Target, a VCBS repeat-containing protein from Bacillaceae (possibly a single domain): MKAVKYVFLCACFLFVNFPLQADAAQKSEEVKLKSYMIDVTGDGQKDQLTLYGIPFNEKTKYFKEFKLVSINQKGKAVHHVTGGFSPSLLFADINSDRALEVILEIPTGGSAHSCDYYAFNVYNQEIEELPLPKPLNLNGSFKNNYRANFIIPENNQSFVLNLIKHKPVYDKLGLYKKGKLNEPQETLIGEFHSLTAKDVNHDGINELIGKQTISGASVSDVIAEVSSFWNYEQEKWVLKNVLVNSK

Starting binder, a 63-residue minibinder: MEITKEQAREIVKKYRKNNPKAAERIEYHLEMLPNPTIKIRPTSQGIYFQIIYDGKVYDDELK

Computed backbone of the complex, before any changes:
Amino acid sequence: MKAVKYVFLCACFLFVNFPLQADAAQKSEEVKLKSYMIDVTGDGQKDQLTLYGIPFNEKTKYFKEFKLVSINQKGKAVHHVTGGFSPSLLFADINSDRALEVILEIPTGGSAHSCDYYAFNVYNQEIEELPLPKPLNLNGSFKNNYRANFIIPENNQSFVLNLIKHKPVYDKLGLYKKGKLNEPQETLIGEFHSLTAKDVNHDGINELIGKQTISGASVSDVIAEVSSFWNYEQEKWVLKNVLVNSK
Amino acid sequence: MEITKEQAREIVKKYRKNNPKAAERIEYHLEMLPNPTIKIRPTSQGIYFQIIYDGKVYDDELK
């Protein structure tokens, strides 16, 4: 069972209009996925924010492209991003100003449960993409006696995981023989599968918390979850802490 | 190991019978992402793919 936690805001559509004629003519084009009436421009008035997807074909849940559209009395803004699977939107003030940023989560669909993330500032006539933290570049190697050694290059931290509870499986797979590693092999590190905004320190400033999975013998062989904590400082995301939860 | 898109398609075809959903997902990304960097690495149970485009990574495993 995966321990993926994500936070998203869902708004009910106030009016969903699906004209029958347009439905037939636009079947291969775009599909309305999410719609919100929310102040994302920071002017105190709600904007109509809509996320569209262009399906790869009629039989798949994969979208080849997403389009974000904001409409208010002062204008219209449009932004396109690459596709993926069933997307989610999250609204949060990640730099402690008055405006909500828009965070788009797009599952890539793989067995690692990785997602692509985008963040946006929305203006009356423009949607600006904001930087987000990059996933940690963890390097891990299996060692004798059911251990794995790791280096986190971003903060020069290192650690060791004890994998003895995986011994029956790893022996059966031939990764080890009587505690000796059969050949050099690296662990796997996934991309973010969660990226959430939270006021972790209760200081009134939201942090971003990214989560990545460390896998052993295969992507599905989860051996740890890594949480990275990021502050937005001087227009950059700064890594403040890393926690490792062995599985 | 970095491979070409054509090489990636050949590997996907080889594994499709046993892993059709992962093969389909990888093919979607190979088709939709213009000029990606494609890396593979063997695992104990299969082949780990990373398709890299515009700083984003689309990863999956073919078993």

The site was mostly loops, including the target's Phe56 and Tyr62, Gly109 to Ser111, Gln185 to Leu188 and Ala217 to Ser220. The binder met it with its second helix, three strands and adjoining loops. All structures and outcomes here are unverified computational predictions, not measurements. Each variant was built on, and compared with, the best design so far, called the incumbent.

The first variant combined L33S and D59P. The binder's loop residue Leu33 had grazed the target's Thr82, while Asp59, on the third strand, had hydrogen-bonded to the target's Ser114 near the like-charged Glu191. So altered, the binder was predicted to bind less readily. Ser33 found no steady partner, and Pro59 lost the hydrogen bond. Proline suits strands poorly, but either substitution could have been responsible.

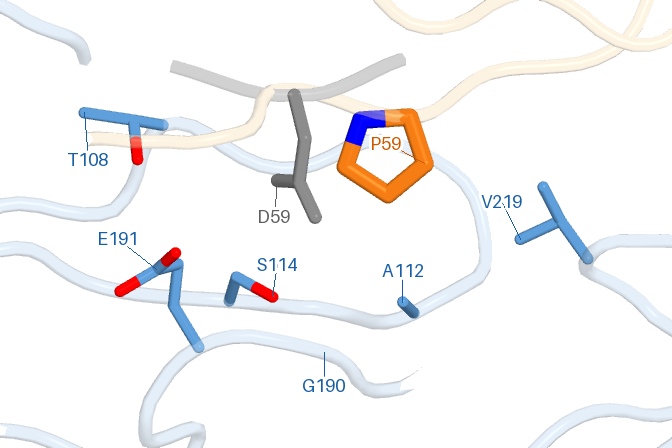
D59P near the target's Ser114 and Glu191, with the old side chain gray, the new one orange and target residues blue. Only one of the repeated predictions is pictured each time, with dashes for its possible hydrogen bonds; the text follows the consensus of the predictions, so the two can differ.

Y48H changed a second-strand tyrosine that lay against the target's Leu188 and Val219. With it in place, the binder appeared in the model to underperform the incumbent. Histidine touched both residues, but its smaller, more polar ring probably covered them less well.

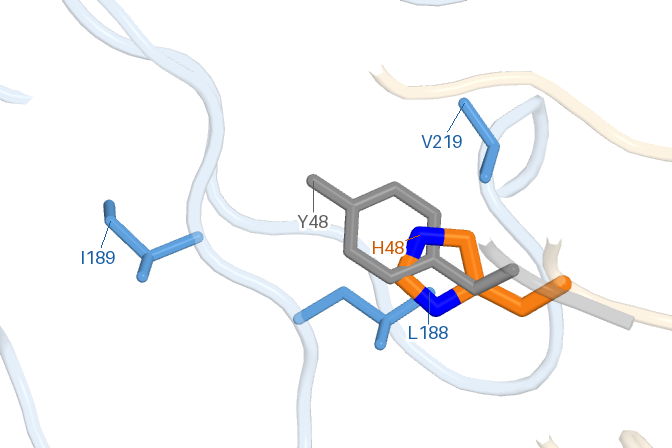
Y48H beside the target's Leu188 and Val219.

R25I replaced a second-helix arginine that rested on the target's Gly109 and Gly110 and hydrogen-bonded to the Gly109 backbone. It left predicted binding essentially unchanged and was not kept. Isoleucine covered both glycines, suggesting that the charge and hydrogen bond were dispensable.

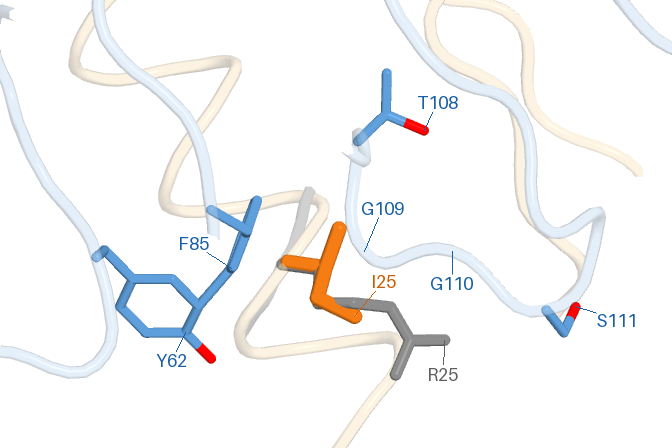
R25I beside the target's Gly109 and Gly110.

Y28L lay one helical turn along, where tyrosine had packed against the target's Phe56, Thr60 and Tyr62 and hydrogen-bonded to Thr60. This variant's affinity was estimated to be higher than the incumbent's, and it took over. Of those partners, leucine kept only Phe56, so the contacts did not explain the gain. Perhaps a compact, helix-friendly side chain fitted more easily.

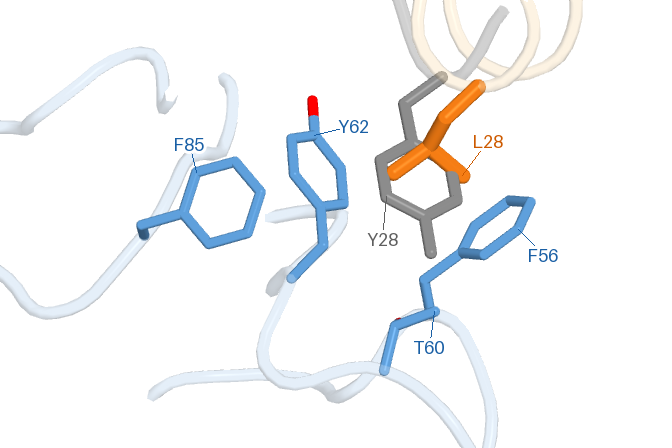
Y28L with the target's Phe56, Thr60 and Tyr62.

E31N shortened a glutamate on the same helix that also leaned on the target's Phe56. Against the incumbent, it tied on predicted affinity and was set aside. Asparagine made no lasting contact, so this touch probably contributed little.

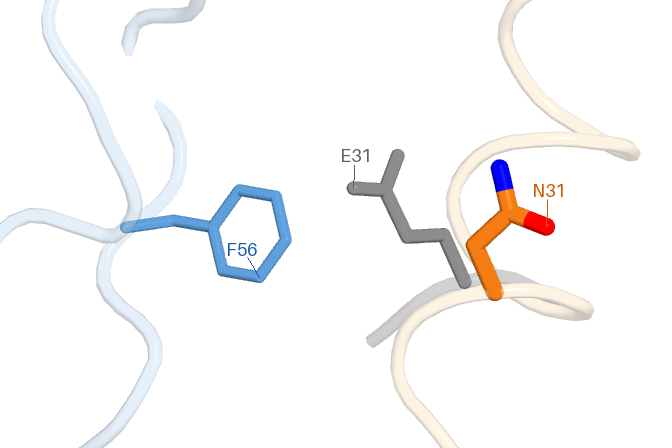
E31N near the target's Phe56.

R25E and Y48Q came together. The binder's Arg25 by now only brushed the target's Gly109 to Ser111, while Tyr48 still covered Leu188 and Val219. This variant was expected to bind far more weakly than the incumbent. Glu25 reached the target's Phe85 and hydrogen-bonded to the Gly110 backbone, but Gln48 kept only Val219. Uncovering Leu188 was a plausible cause, consistent with Y48H, although the charge reversal could also have contributed.

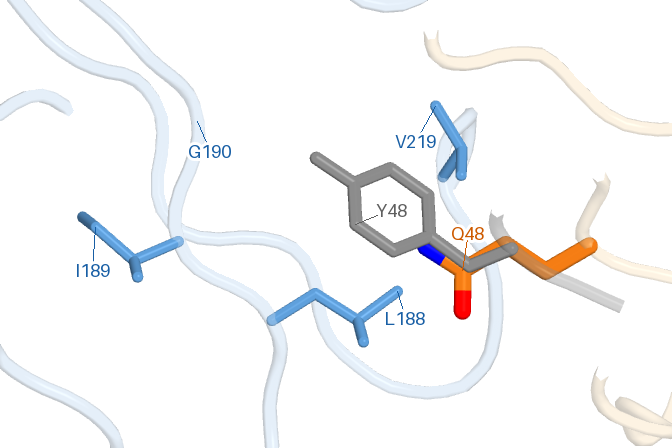
Y48Q with the target's Leu188 and Val219.

Q45K altered the loop after the first strand, where glutamine sat against the target's Leu173 and Ser218. Carrying lysine, the binder was predicted to bind much less readily. The Ser218 contact survived but the Leu173 contact did not. A positive charge may have been poorly accommodated where a neutral amide had fitted.

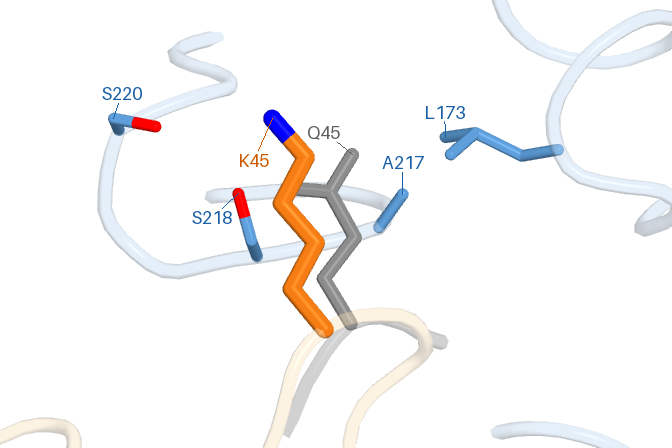
Q45K with the target's Leu173 and Ser218.

R41H replaced a first-strand arginine with varied ties to the target: a salt bridge to Glu186, a hydrogen bond to the Thr187 backbone and packing against Leu188. With histidine in place, the binder appeared to match the incumbent in the model, and arginine stayed. The ring lay against Glu186 and Leu188, suggesting that packing could stand in for the polar bonds.

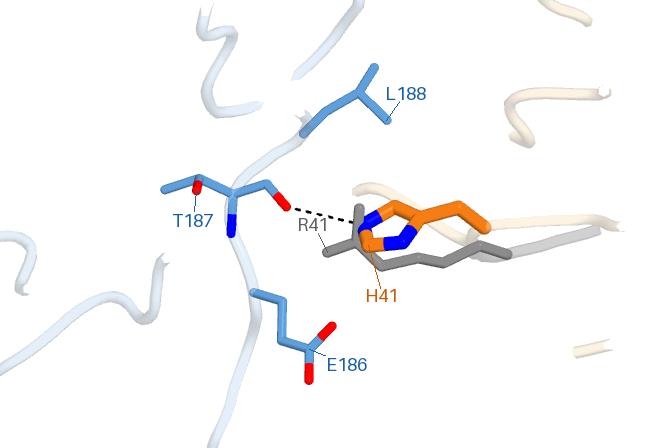
R41H beside the target's Glu186, Thr187 and Leu188.

R41S put a much smaller residue in place of that same arginine, with its ties to the target's Glu186, Thr187 and Leu188. It weakened predicted binding. Serine scarcely reached Leu188. Read alongside histidine, this implied that the position needed bulk more than charge.

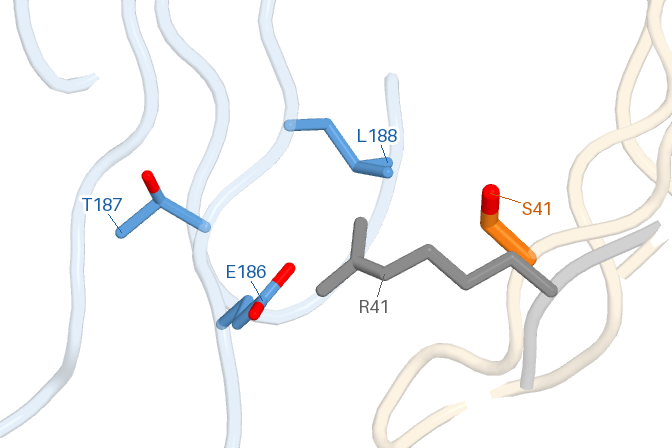
R41S beside the target's Glu186, Thr187 and Leu188.

S44D changed a loop serine that hydrogen-bonded to the target's Gln185 and met Ala217 through packing and a backbone hydrogen bond. This variant's affinity was estimated to be lower than the incumbent's. Aspartate retained all these contacts, so they offered no explanation. The cost of partly burying a carboxylate was one possibility.

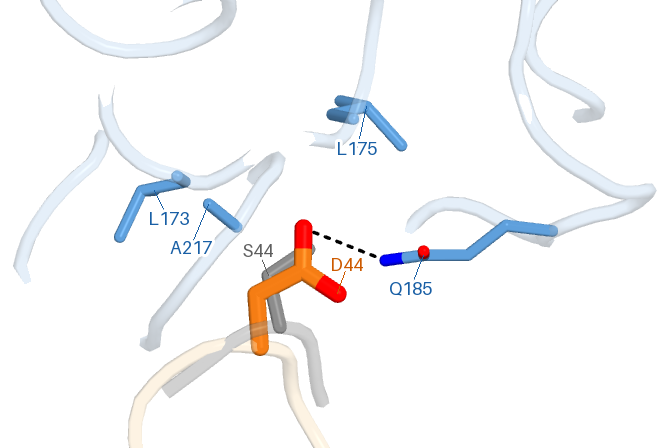
S44D with the target's Gln185 and Ala217.

R25I returned, now paired with H29N on the same helix. The binder's Arg25 had been skimming the target's Gly109 to Ser111, and His29 had hydrogen-bonded to the target's Thr108 backbone. The pair won on predicted affinity, and both were carried forward. Ile25 settled against the target's Phe85 and Gly109, while Asn29 lightly touched Tyr62. Nonpolar packing on Phe85 may have helped, but R25I alone had tied in the starting design and H29N was never tried alone, so neither could be credited separately.

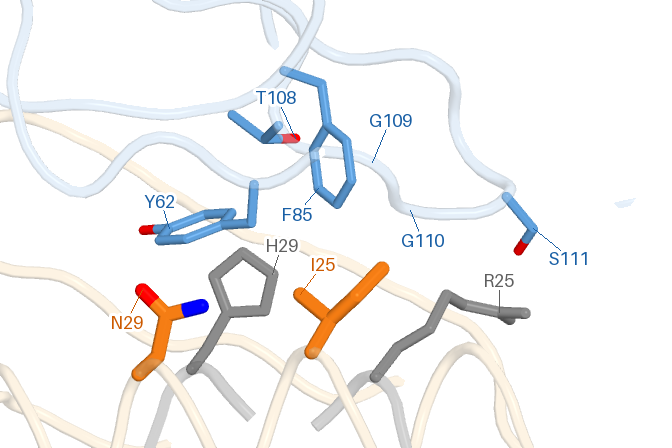
R25I and H29N near the target's Tyr62, Phe85, Thr108 and Gly109.

S44Y enlarged the loop serine, which now touched the target's Leu173 and Ala217 and hydrogen-bonded to the Ala217 backbone. This variant was expected to bind more tightly, and it became the incumbent. Tyrosine kept the backbone link to Ala217, packed against the target's Leu173, Leu175, Gln185 and Ala217, and hydrogen-bonded to the backbone from Leu173 to Leu175. A large neutral ring probably filled space that neither serine nor aspartate could.

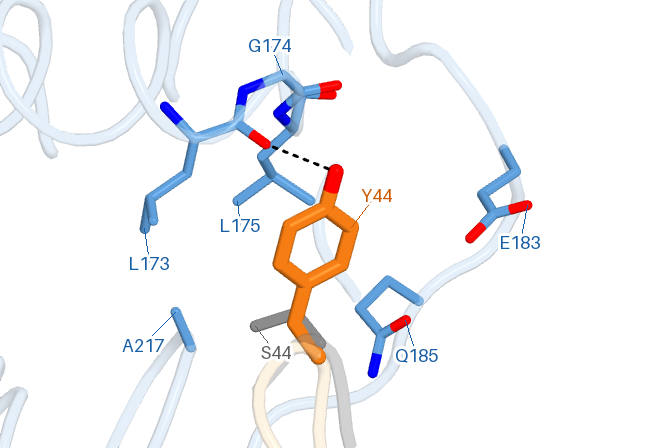
S44Y among the target's Leu173, Gly174, Leu175, Gln185 and Ala217, with the old binder laid onto the new pose.

E31Q removed the charge from the helix glutamate resting on the target's Phe56. The binder was predicted to bind as before, and the incumbent stood. Glutamine made only glancing contact with the ring, again suggesting that little depended on this position.

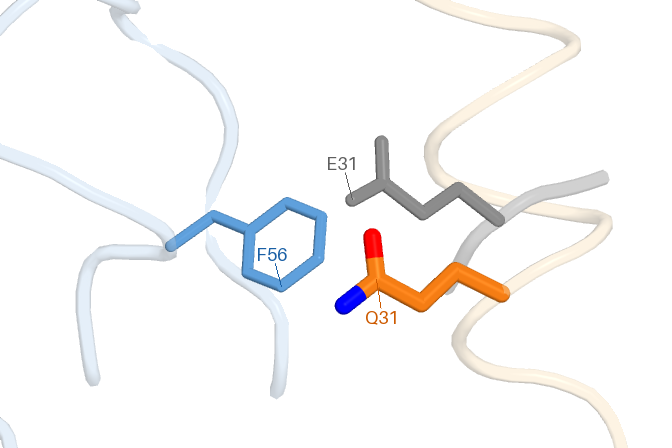
E31Q near the target's Phe56.

D60E lengthened a third-strand aspartate that lay on the target's Gly110 and hydrogen-bonded to both the backbone and side chain of Ser111. With glutamate in place, the binder appeared in the model to underperform the incumbent. Those contacts all persisted, with added packing on Ser111, so the cause was unclear. The longer side chain may have been costlier to hold in position.

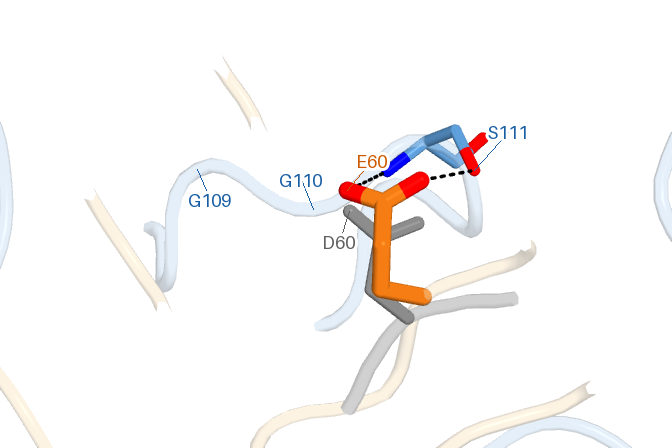
D60E beside the target's Gly110 and Ser111.

Y15R changed a first-helix tyrosine with no stable target contact. It left predicted binding about the same and was not adopted. Arginine found no partner either, as befitted a position away from the interface. Hydrogen bonds from the binder's Tyr44 to the target's backbone faded here, as some had with E31Q, so the benefit of that tyrosine probably owed more to packing.

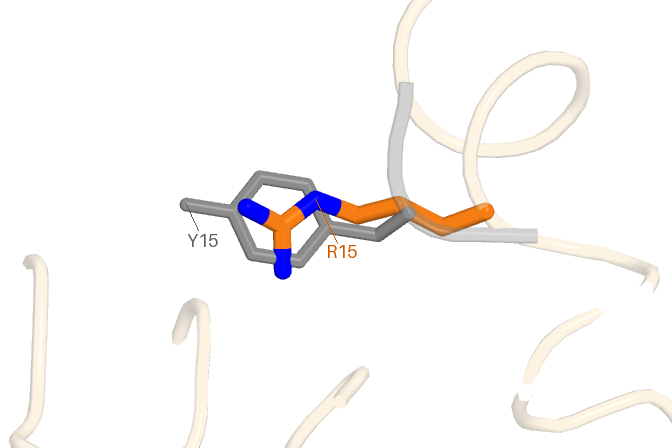
Y15R, with no target residue close enough to be drawn.

The best design carried R25I, Y28L, H29N and S44Y. It was predicted to bind far better than the start, with a confidently modelled interface.

Final binder: MEITKEQAREIVKKYRKNNPKAAEIIELNLEMLPNPTIKIRPTYQGIYFQIIYDGKVYDDELK

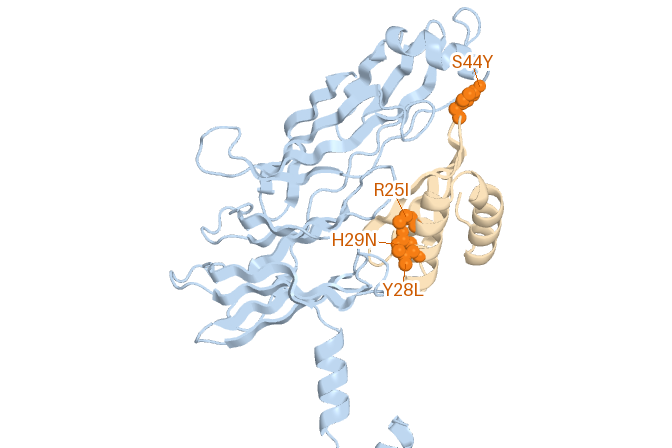
The final complex, with the target pale blue, the binder pale orange and the side chains that differ from the start as orange spheres.

For this target, the predictions favored well-fitted, neutral packing. On the binder's loop and strands, that meant tyrosine at 44 against the target's Leu173 and Leu175, glutamine at 45 beside Leu173 and Ser218, and tyrosine at 48 over Leu188 and Val219. Position 41 needed enough bulk to rest on the target's Leu188, which either arginine or histidine supplied. On the helix, the predictions favored leucine at 28 against the target's Phe56 and Tyr62, and isoleucine at 25 on Phe85, paired with asparagine at 29, which hydrogen-bonded to Tyr62 in the final model.

The third-strand aspartates at 59 and 60, bonded to the target's Ser114 and Ser111, were best left alone, while binder positions 15 and 31 tolerated the changes tried. The predictions argued against aspartate at 44, lysine at 45, serine at 41, glutamate at 60 and smaller polar residues at 48, and against the pairs L33S with D59P and R25E with Y48Q.